The starting design is an antibody Fv, made of heavy (HC) and light (LC) variable domains, directed at a helix-turn-helix domain-containing protein from Bacillales.

Target: MEYKMHVKEIDDYTDYPIDVLMGLTGLGKNTIEKLINEGKLTGIDKNGLTTINGKEFLEWSSSVNQTIDVEKTYYSKMKVDE

Starting design: VH: QVQLQESGPGLVAPSQSLSITCTVSGFDLRFVPINWVRQPPGKGLEWLGMIEFHDFKGYNSALKSRLSISKDNSKSQVFLKMNSLHTDDTARYYCAREKRRSFAYWGQGTTLTVSS VL: DIVLTQSPASLSASVGETVTITCRASGNIKNRLAWYQQKQGKSPQLLVYSASNLADGVPSRFSGSGSGTQYSLKINSLQPEDFGSYYCQHYDGYSATFGGGTKLEIK

The predicted pose of the binder on its target:
């Protein structure tokens, strides 16, 4: 399944916890963790949380034209926000 | 339309506590840090503190013992509390939204007067 | 804690002149410096972020420069709307401080 991720609100000067990055982009947790494990994104510990730098994320997302093959379950969770 | 609006008591007696509310709209408070700044009459800007993701906070070291910042994401509100007020705390109080580690959006401010 | 020393504290100039305001940091702030304009009775407005980048909608007659501990804001060809107060700010994402301000008045 291909997903066009939302990157308009990503600030290149901010380090985002994974759950915040999920909310901003619509990506699932497993997708982001896979990207870290594959070395496509760098996870940095900040205050006990794994964070991803916004500039690094924007550079990676541009290299894939904001489009990635993602698991359906994580995408659906990101779309349902009560 | 990004908007921030401060509201507070206006006038407070010395030694009392202050609570100012910043109500925001046009963005999701869960994903954007908020900063507090004050300006005494005729004087410069003074940073007070910030709140970001997972309630991580930073405070002006000179005021830290008297300051508390909190938020309610569901109400789109950020709260500034300050204890043990002095007349020197008389100022206009602003909240601001951060972008690129700069304060790109400001409220109009609310005036606090500390007087007997 | 970083201390910002802003100079001059006040400045008189005529419309059409070019002015420069300086901001010196007590330590290397790695271009983490912003400039704000504040007109009397109004909220501050962002002019420059990251030392040299103009914020959206800011006229090109404004420019920021500097590195390390020494930074400047330059205003070319002053317009009537440019008179007011100017502040530099350091912010590292956790702690911020402002310079003392520069009041720019019409001569």
């Amino acid at each position: 399944m291909e997903y066009k991720m939302h990157v308009k609100e990503i600030d290149d000067y901010t380090d985002y916890p994974i759950d915040v990055l999920m909310g901003l982009t619509g990506l699932g947790k497993n997708t982001i963790e896979k990207l870290i494990n594959e070395g496509k994104l760098t996870g940095i510990d900040k205050n006990g949380l794994t964070t991803i730098n916004g500039k690094e994320f924007l550079e990676w997302s541009s290299s894939v034209n904001q489009t990635i093959d993602v698991e359906k379950t994580y995408y659906s969770k990101m779309k349902v926000d009560e | 339309q990004v908007q921030l609006q401060e509201s507070g008591p206006g006038l407070v007696a010395p030694s009392q506590s202050l609570s100012i509310t910043c109500t925001v709209s046009g963005f999701d408070l869960r994903f954007v840090p908020i900063n507090w700044v004050r300006q005494p009459p005729g004087k410069g800007l003074e940073w007070l503190g910030m709140i970001e993701f997972h309630d991580f906070k930073g405070y002006n070291s000179a005021l830290k013992s008297r300051l508390s910042i909190s938020k309610d994401n569901s109400k789109s509100q950020v709260f500034l509390k300050m204890n043990s007020l002095h007349t020197d705390d008389t100022a206009r109080y602003y909240c601001a939204r951060e972008k690129r580690r700069s304060f790109a959006y400001w409220g109009q401010g609310t005036t606090l007067t500390v007087s007997s | 804690d970083i201390v910002l020393t802003q100079s001059p504290a006040s400045l008189s100039a005529s419309v059409g002149e070019t002015v420069t305001i300086t901001c010196r940091a007590s330590g290397n702030i790695k271009n983490r410096l912003a400039w704000y304009q504040q007109k009397q009775g109004k909220s501050p407005q962002l002019l420059v972020y990251s030392a040299s980048n103009l914020a959206d909608g800011v006229p090109s007659r404004f420019s920021g420069s500097g590195s390390g501990t020494q930074y400047s804001l330059k205003i070319n060809s002053l317009q009537p709307e440019d008179f007011g107060s100017y502040y530099c700010q350091h912010y590292d994402g956790y702690s911020a401080t402002f310079g003392g301000g520069t009041k720019l008045e019409i001569k």

Numbering is sequential along each chain, and residues without an HC or LC label belong to the target. The structures and binding effects described here are plausible, but all are computed and none is measured.

HC Phe31, in CDR-H1, lies against helix residues Val20, Gly23 and Leu24. In CDR-H2, HC Phe53 covers Thr14, Tyr16, Pro17 and Val20, while HC His54 rests on Pro17 and Leu49 and hydrogen bonds to Asp19.

CDR-H3 faces an acidic loop. HC Arg97 forms a salt bridge with Glu9, and the HC Arg100 backbone hydrogen bonds to Asp11. Tyr13 is held by HC Arg100, HC Arg101 and LC Ser50, although HC Arg101 also sits near the like charge of Lys46.

Each step is built on and compared with the reference, the best design so far. Substitutions carry forward only when a variant becomes the reference.

## Step 1: HC position 52

Predicted binding strength for the HC Glu52 to Trp variant is lower than for the reference. This CDR-H2 glutamate has no stable target contact, and the variant cannot be placed reliably on the target. The large indole may crowd the neighboring interface residues, though no contacts are available to confirm this.

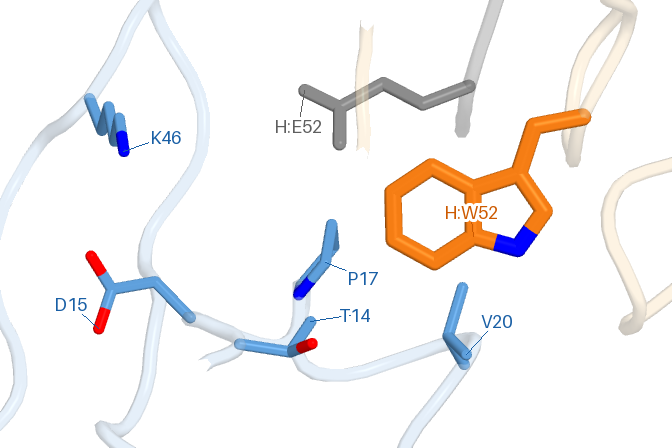
HC Glu52 to Trp near Thr14, Pro17 and Lys46, with the old side chain gray, the new one orange and target residues blue. Only one of the repeated predictions is pictured each time, with dashes for its possible hydrogen bonds; some don't hold up in repeat predictions, and the text doesn't count them.

## Step 2: HC position 54

Incorporating HC His54 to Tyr is expected to reduce affinity. Histidine combines ring contact against Pro17 and Leu49 with a hydrogen bond to Asp19, whereas the tyrosine variant has no dependable binding mode. Tyrosine is also aromatic, but its polar group lies farther out and may not suit the spacing of these partners.

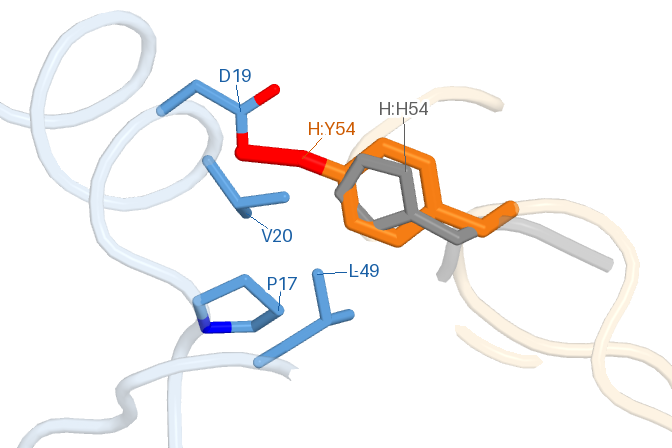
HC His54 to Tyr with Pro17, Asp19, Val20 and Leu49.

## Step 3: HC position 31

For HC Phe31 to Leu, the computed verdict is improved binding. Both side chains contact Val20, Gly23 and Leu24, so the contacts alone do not explain the gain. A smaller, branched hydrocarbon may fit this nonpolar helix surface more comfortably than a flat ring. The variant becomes the reference.

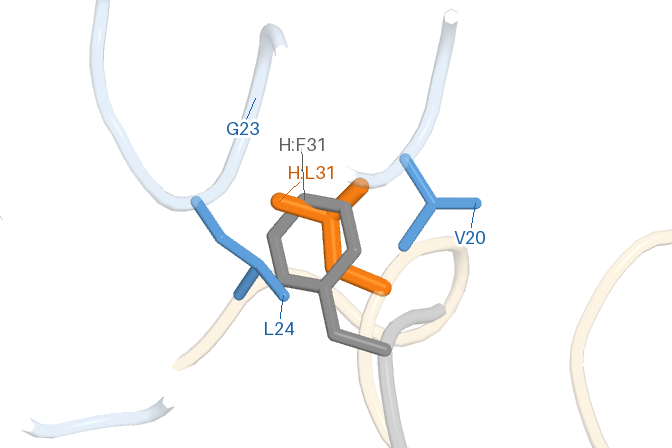
HC Phe31 to Leu beside Val20, Gly23 and Leu24.

## Step 4: HC position 53 and LC position 94

The predicted outcome for HC Phe53 to Ala with LC Tyr94 to His is a large loss against the reference. HC Phe53 covers Tyr16, Pro17 and Val20, while LC Tyr94, in CDR-L3, has no consistent partner. The variant's placement is uncertain. Removing the ring from a hydrophobic patch is the likelier cause, but the substitutions are not separated.

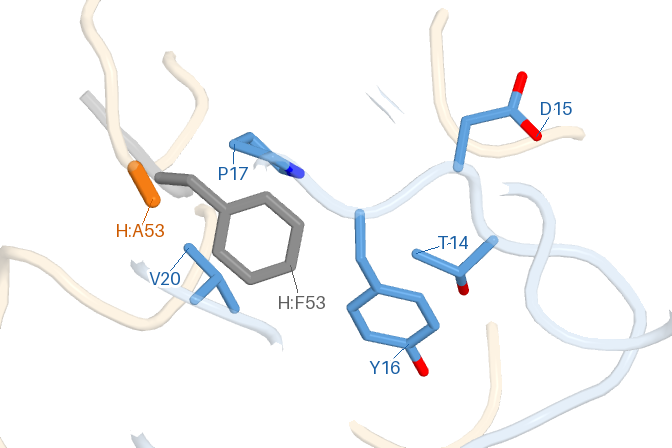
HC Phe53 to Ala among Thr14, Tyr16, Pro17 and Val20.

## Step 5: LC position 32

The LC Arg32 to Gln variant seems, in the model, to bind more weakly than the reference. Either side chain at this CDR-L1 position lies against Tyr13. Elsewhere, HC Lys99 gains a salt bridge with Glu9, and HC Arg101 trades contact with Thr14 for a hydrogen bond to the Tyr13 backbone. These changes do not account for the loss; a positive charge may simply suit the acidic loop better.

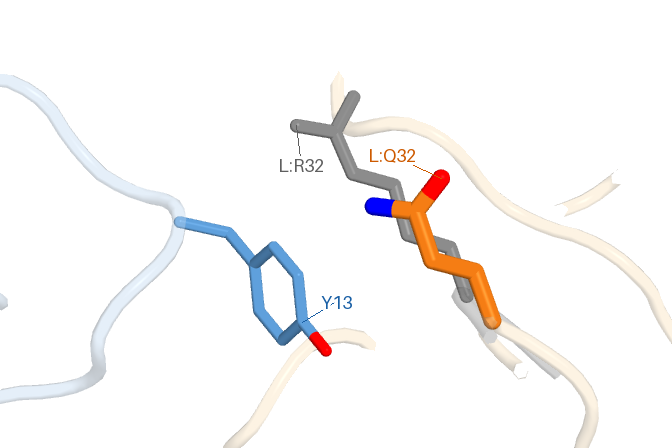
LC Arg32 to Gln next to Tyr13.

## Step 6: HC positions 54 and 101

Incorporating HC His54 to Glu and HC Arg101 to Asp is predicted to reduce affinity sharply. In the reference, HC His54 bonds to Asp19, and HC Arg101 touches Asp11 and hydrogen bonds to Thr14. No reliable complex emerges for the variant. Each substitution puts a carboxylate where a target aspartate is close, so repulsion is plausible at either site.

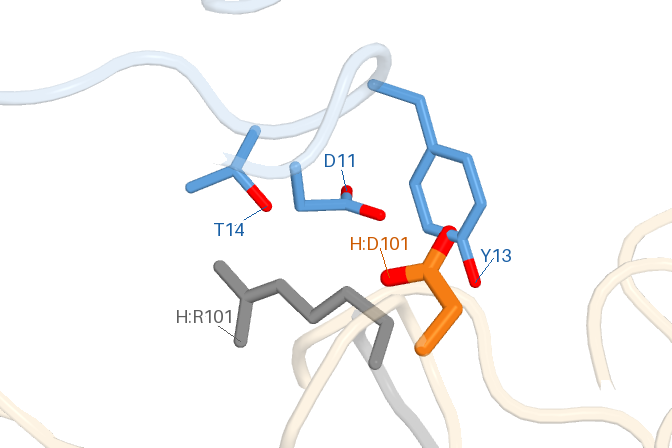
HC Arg101 to Asp near Asp11, Tyr13 and Thr14, with the variant laid onto the earlier design's pose.

## Step 7: HC position 99

With HC Lys99 to Phe, binding is computed to improve. The CDR-H3 lysine only grazes Lys8 and Glu9, whereas phenylalanine settles against both, and HC Arg100 gains a hydrogen bond to the Ile10 backbone. Charged residues have nonpolar stretches in their side chains, which probably give the ring a surface to rest on. This variant is the new reference.

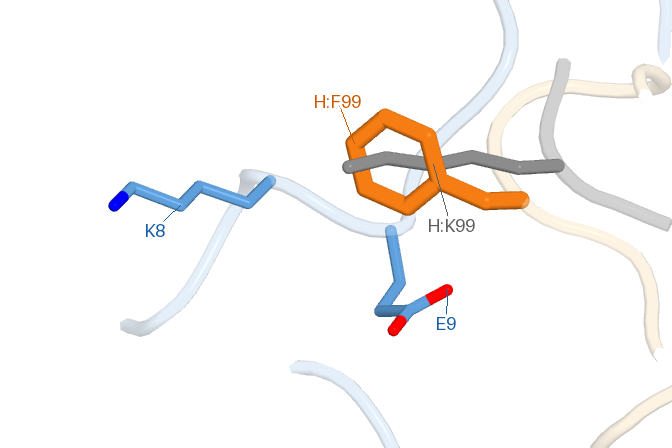
HC Lys99 to Phe alongside Lys8 and Glu9.

## Step 8: HC position 100 and LC position 32

For HC Arg100 to Glu with LC Arg32 to Lys, the modelled outcome is a large loss. HC Arg100 touches Ile10 and hydrogen bonds to the backbone of Lys8 and Ile10, while LC Arg32 lies against Tyr13. The variant has no trustworthy pose. Glutamate cannot donate such bonds and brings negative charge to an acidic loop, making it the stronger suspect, though the lysine may contribute.

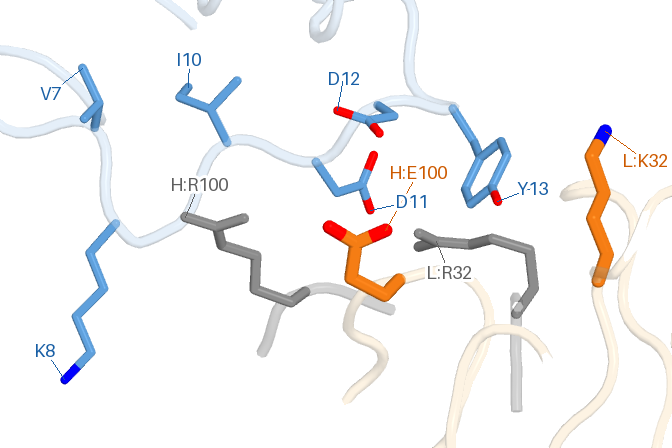
HC Arg100 to Glu and LC Arg32 to Lys, with Lys8, Ile10, Asp11 and Tyr13.

## Step 9: HC position 33 and LC position 92

Predicted binding strength for HC Pro33 to Lys with LC Asp92 to Glu is higher than for the reference. The CDR-H1 proline has no lasting contact, but lysine hydrogen bonds to Tyr13 and Thr14 and lies along the latter. LC position 92, in CDR-L3, has no stable partner before or after.

The pose shifts. HC Glu52 gains a salt bridge with Lys46, HC Phe56 meets the same lysine, and HC Phe53 reaches Thr14. HC Arg100 gives up its bonds to Lys8 and Ile10, and HC Arg101 leaves Asp11. The contacts point to HC Lys33, but this step does not isolate it. Both substitutions enter the reference.

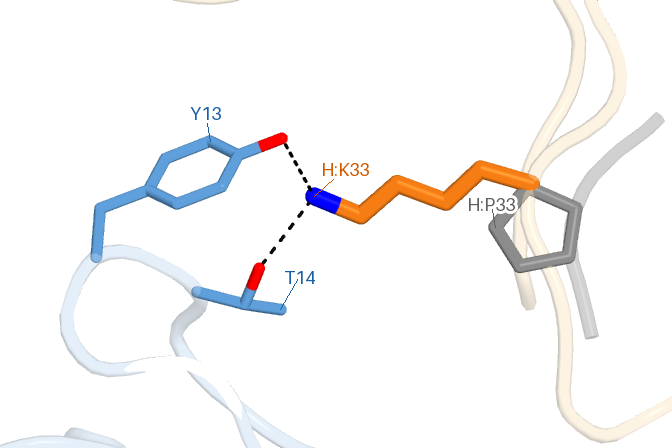
HC Pro33 to Lys with Tyr13 and Thr14.

## Step 10: HC position 54

Introducing HC His54 to Val is expected to weaken binding greatly. Valine keeps contact with Leu49 but loses Pro17 and the hydrogen bond to Asp19. Nearby, HC Phe56 comes away from Lys46, Asn47 and Leu49. Taken with the tyrosine and glutamate variants, this suggests a site that needs a compact ring able to donate a hydrogen bond.

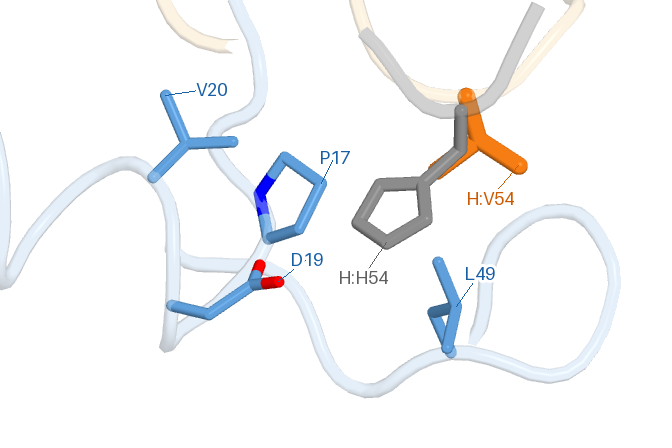
HC His54 to Val amid Pro17, Asp19, Val20 and Leu49.

## Step 11: HC position 56

For HC Phe56 to Tyr, the computed verdict is roughly steady binding. The CDR-H2 phenylalanine touches Lys46, Asn47 and Leu49, while tyrosine retains only Asn47, and the HC Glu52 salt bridge with Lys46 disappears. These contacts apparently contribute little, or their loss is offset in some unseen way. The reference keeps phenylalanine.

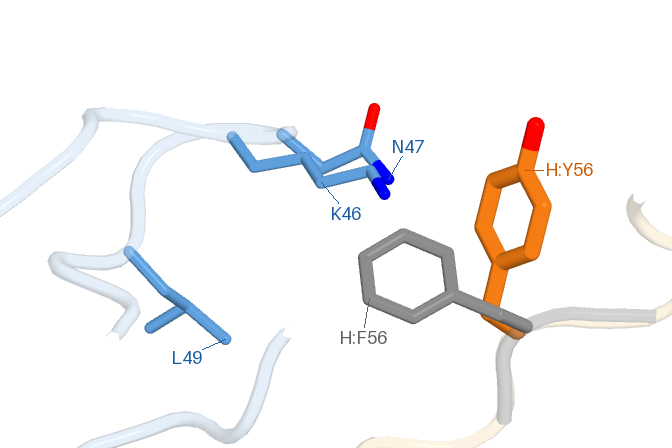
HC Phe56 to Tyr near Lys46, Asn47 and Leu49.

## Step 12: HC positions 53 and 100

The outcome for HC Phe53 to Tyr with HC Arg100 to Thr is a large predicted loss. Tyrosine preserves the contacts with Thr14, Tyr16, Pro17 and Val20. Threonine only brushes Asp11 and Tyr13, without the backbone hydrogen bond that HC Arg100 makes to Asp11, and HC Phe56 loses Lys46. The visible damage centers on HC position 100, but a cost from the added tyrosine hydroxyl cannot be excluded.

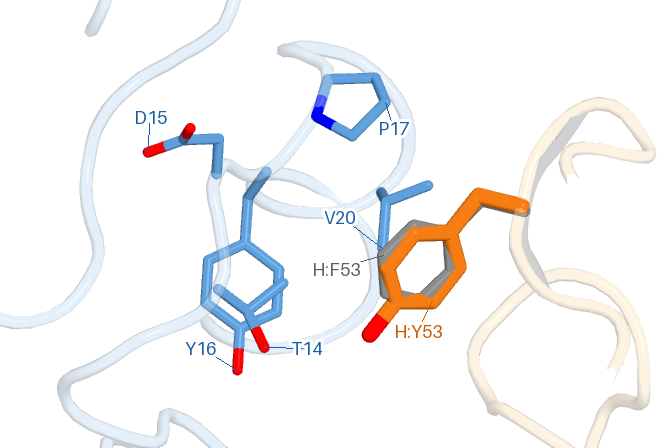
HC Phe53 to Tyr with Thr14, Tyr16, Pro17 and Val20.

## Step 13: HC position 33

Modelled binding for the HC Lys33 to Gln variant is far weaker than for the reference. The hydrogen bonds to Tyr13 and Thr14 vanish, leaving a marginal contact with Thr14. Lys46 also loses its links to HC Glu52, HC Phe56 and LC Tyr94. This single substitution supports a central role for the lysine, whose reach and charged amine are probably what glutamine and proline lack.

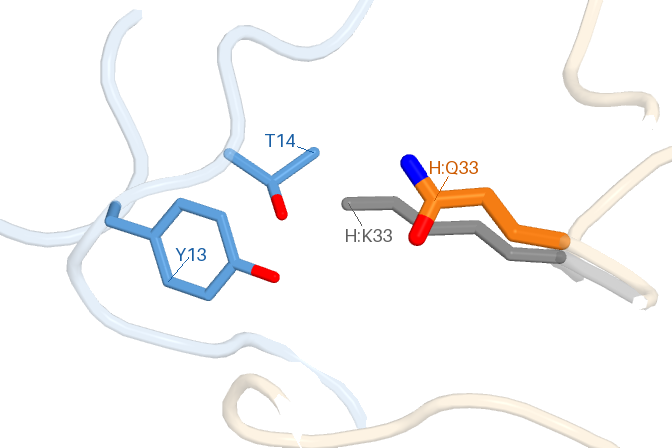
HC Lys33 to Gln beside Tyr13 and Thr14.

## Step 14: HC position 100

Incorporating HC Arg100 to Val is predicted to reduce affinity substantially. The backbone hydrogen bond to Asp11 is lost, and valine merely skims Lys8 in a shifted pose. HC Arg101 gains a salt bridge with Asp12, but HC Phe99 loses Ile10 and Asp11, and HC Leu31 loses Leu24. Although arginine bonds through its backbone here, its long, positive side chain may position CDR-H3 in a way that valine, threonine and glutamate cannot.

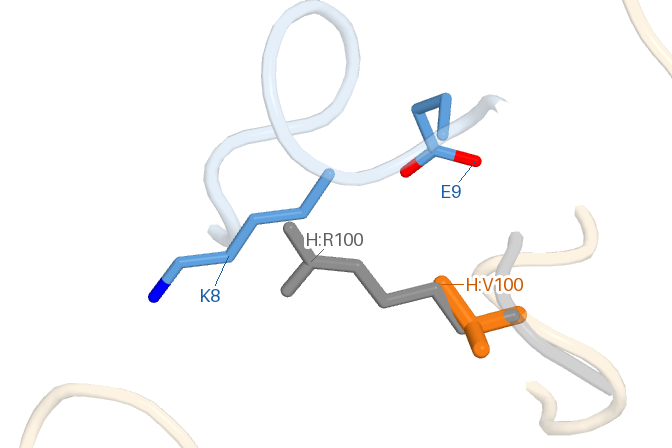
HC Arg100 to Val near Lys8 and Glu9, with the old binder laid onto the new pose.

## Step 15: HC position 99

With HC Phe99 to Pro, binding is computed to worsen. Phenylalanine now lies along Glu9, Ile10 and Asp11, whereas proline makes only faint contact with Glu9 and Asp11. New contacts from LC Tyr91 to Tyr13 and from LC Tyr94 to Lys46 do not compensate. Proline is probably too short to cover this stretch and may also constrain the CDR-H3 backbone.

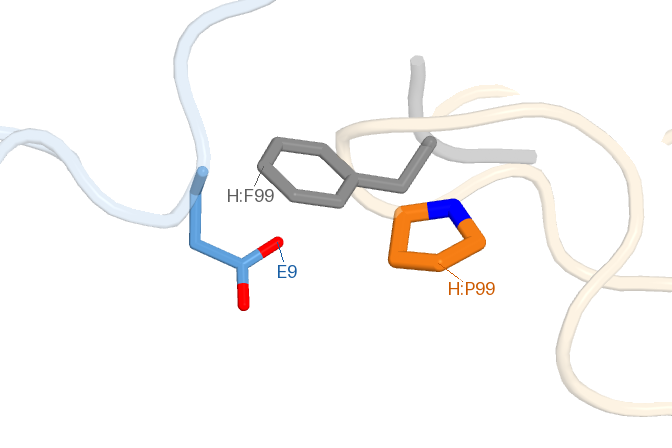
HC Phe99 to Pro near Glu9, with the old binder laid onto the new pose.

## Step 16: HC position 99

Against the reference, the predicted outcome for HC Phe99 to Trp is a loss. Tryptophan gives up the close fit along Glu9, Ile10 and Asp11 and only grazes Lys8 and Glu9. HC Arg100 gains a salt bridge with Asp11 and hydrogen bonds to the Lys8 and Ile10 backbone, but HC Lys33 loses its bond to Tyr13. The larger ring seems to fit less well, so aromatic character alone is not enough.

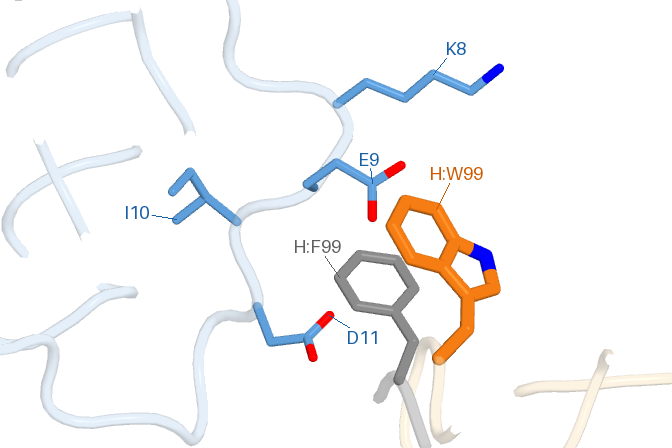
HC Phe99 to Trp with Lys8, Glu9, Ile10 and Asp11.

## Step 17: HC position 56

Predicted binding strength for the HC Phe56 to Gln variant is about level with the reference. Contact with Lys46, Asn47 and Leu49 dwindles to a light touch on Asn47, and the HC Glu52 salt bridge again disappears. As with tyrosine, the result suggests that neither this ring's contacts nor that bridge is essential. The reference is unchanged.

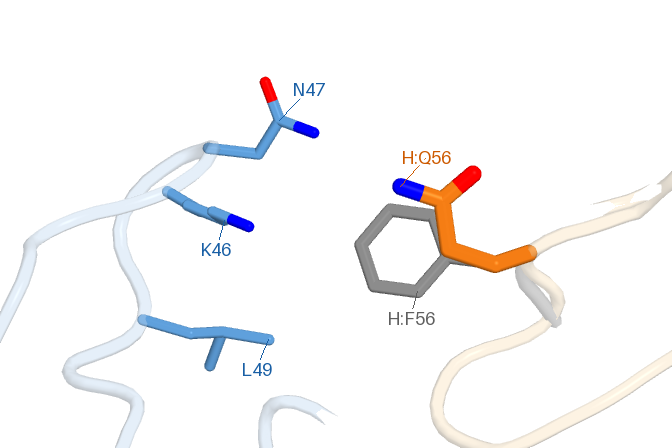
HC Phe56 to Gln beside Lys46, Asn47 and Leu49.

## Final design and target preferences

The best design is the step 9 variant, which carries HC Phe31 to Leu, HC Pro33 to Lys, HC Lys99 to Phe and LC Asp92 to Glu. It is predicted to bind far better than the starting design, with a confidently modelled interface.

Final design: VH: QVQLQESGPGLVAPSQSLSITCTVSGFDLRLVKINWVRQPPGKGLEWLGMIEFHDFKGYNSALKSRLSISKDNSKSQVFLKMNSLHTDDTARYYCAREFRRSFAYWGQGTTLTVSS VL: DIVLTQSPASLSASVGETVTITCRASGNIKNRLAWYQQKQGKSPQLLVYSASNLADGVPSRFSGSGSGTQYSLKINSLQPEDFGSYYCQHYEGYSATFGGGTKLEIK

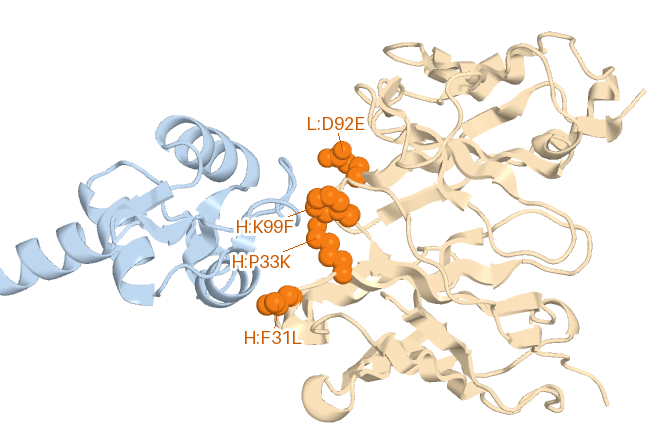
The whole final complex, with the target pale blue, the binder pale orange and side chains that differ from the start as orange spheres.

On the helix and adjacent strands, the predictions favor closely sized side chains: HC Leu31 against Val20, Gly23 and Leu24, and HC His54 spanning Pro17, Leu49 and Asp19. HC Phe53 covers the hydrophobic patch between them, though it is only ever changed alongside another residue.

Along the acidic loop, they favor HC Lys33 bonding to Tyr13 and Thr14, a medium-sized ring at HC position 99, and arginine at HC position 100 and LC position 32. HC Arg97 pairs with Glu9 but is untested. HC position 56 tolerates tyrosine or glutamine, and the value of LC Glu92 is unresolved.

The predictions argue against tryptophan at HC positions 52 and 99, proline at HC position 99, replacing HC His54, shortening or neutralizing HC Lys33 or HC Arg100, and, on the evidence of paired substitutions, placing acidic side chains near the target's aspartates.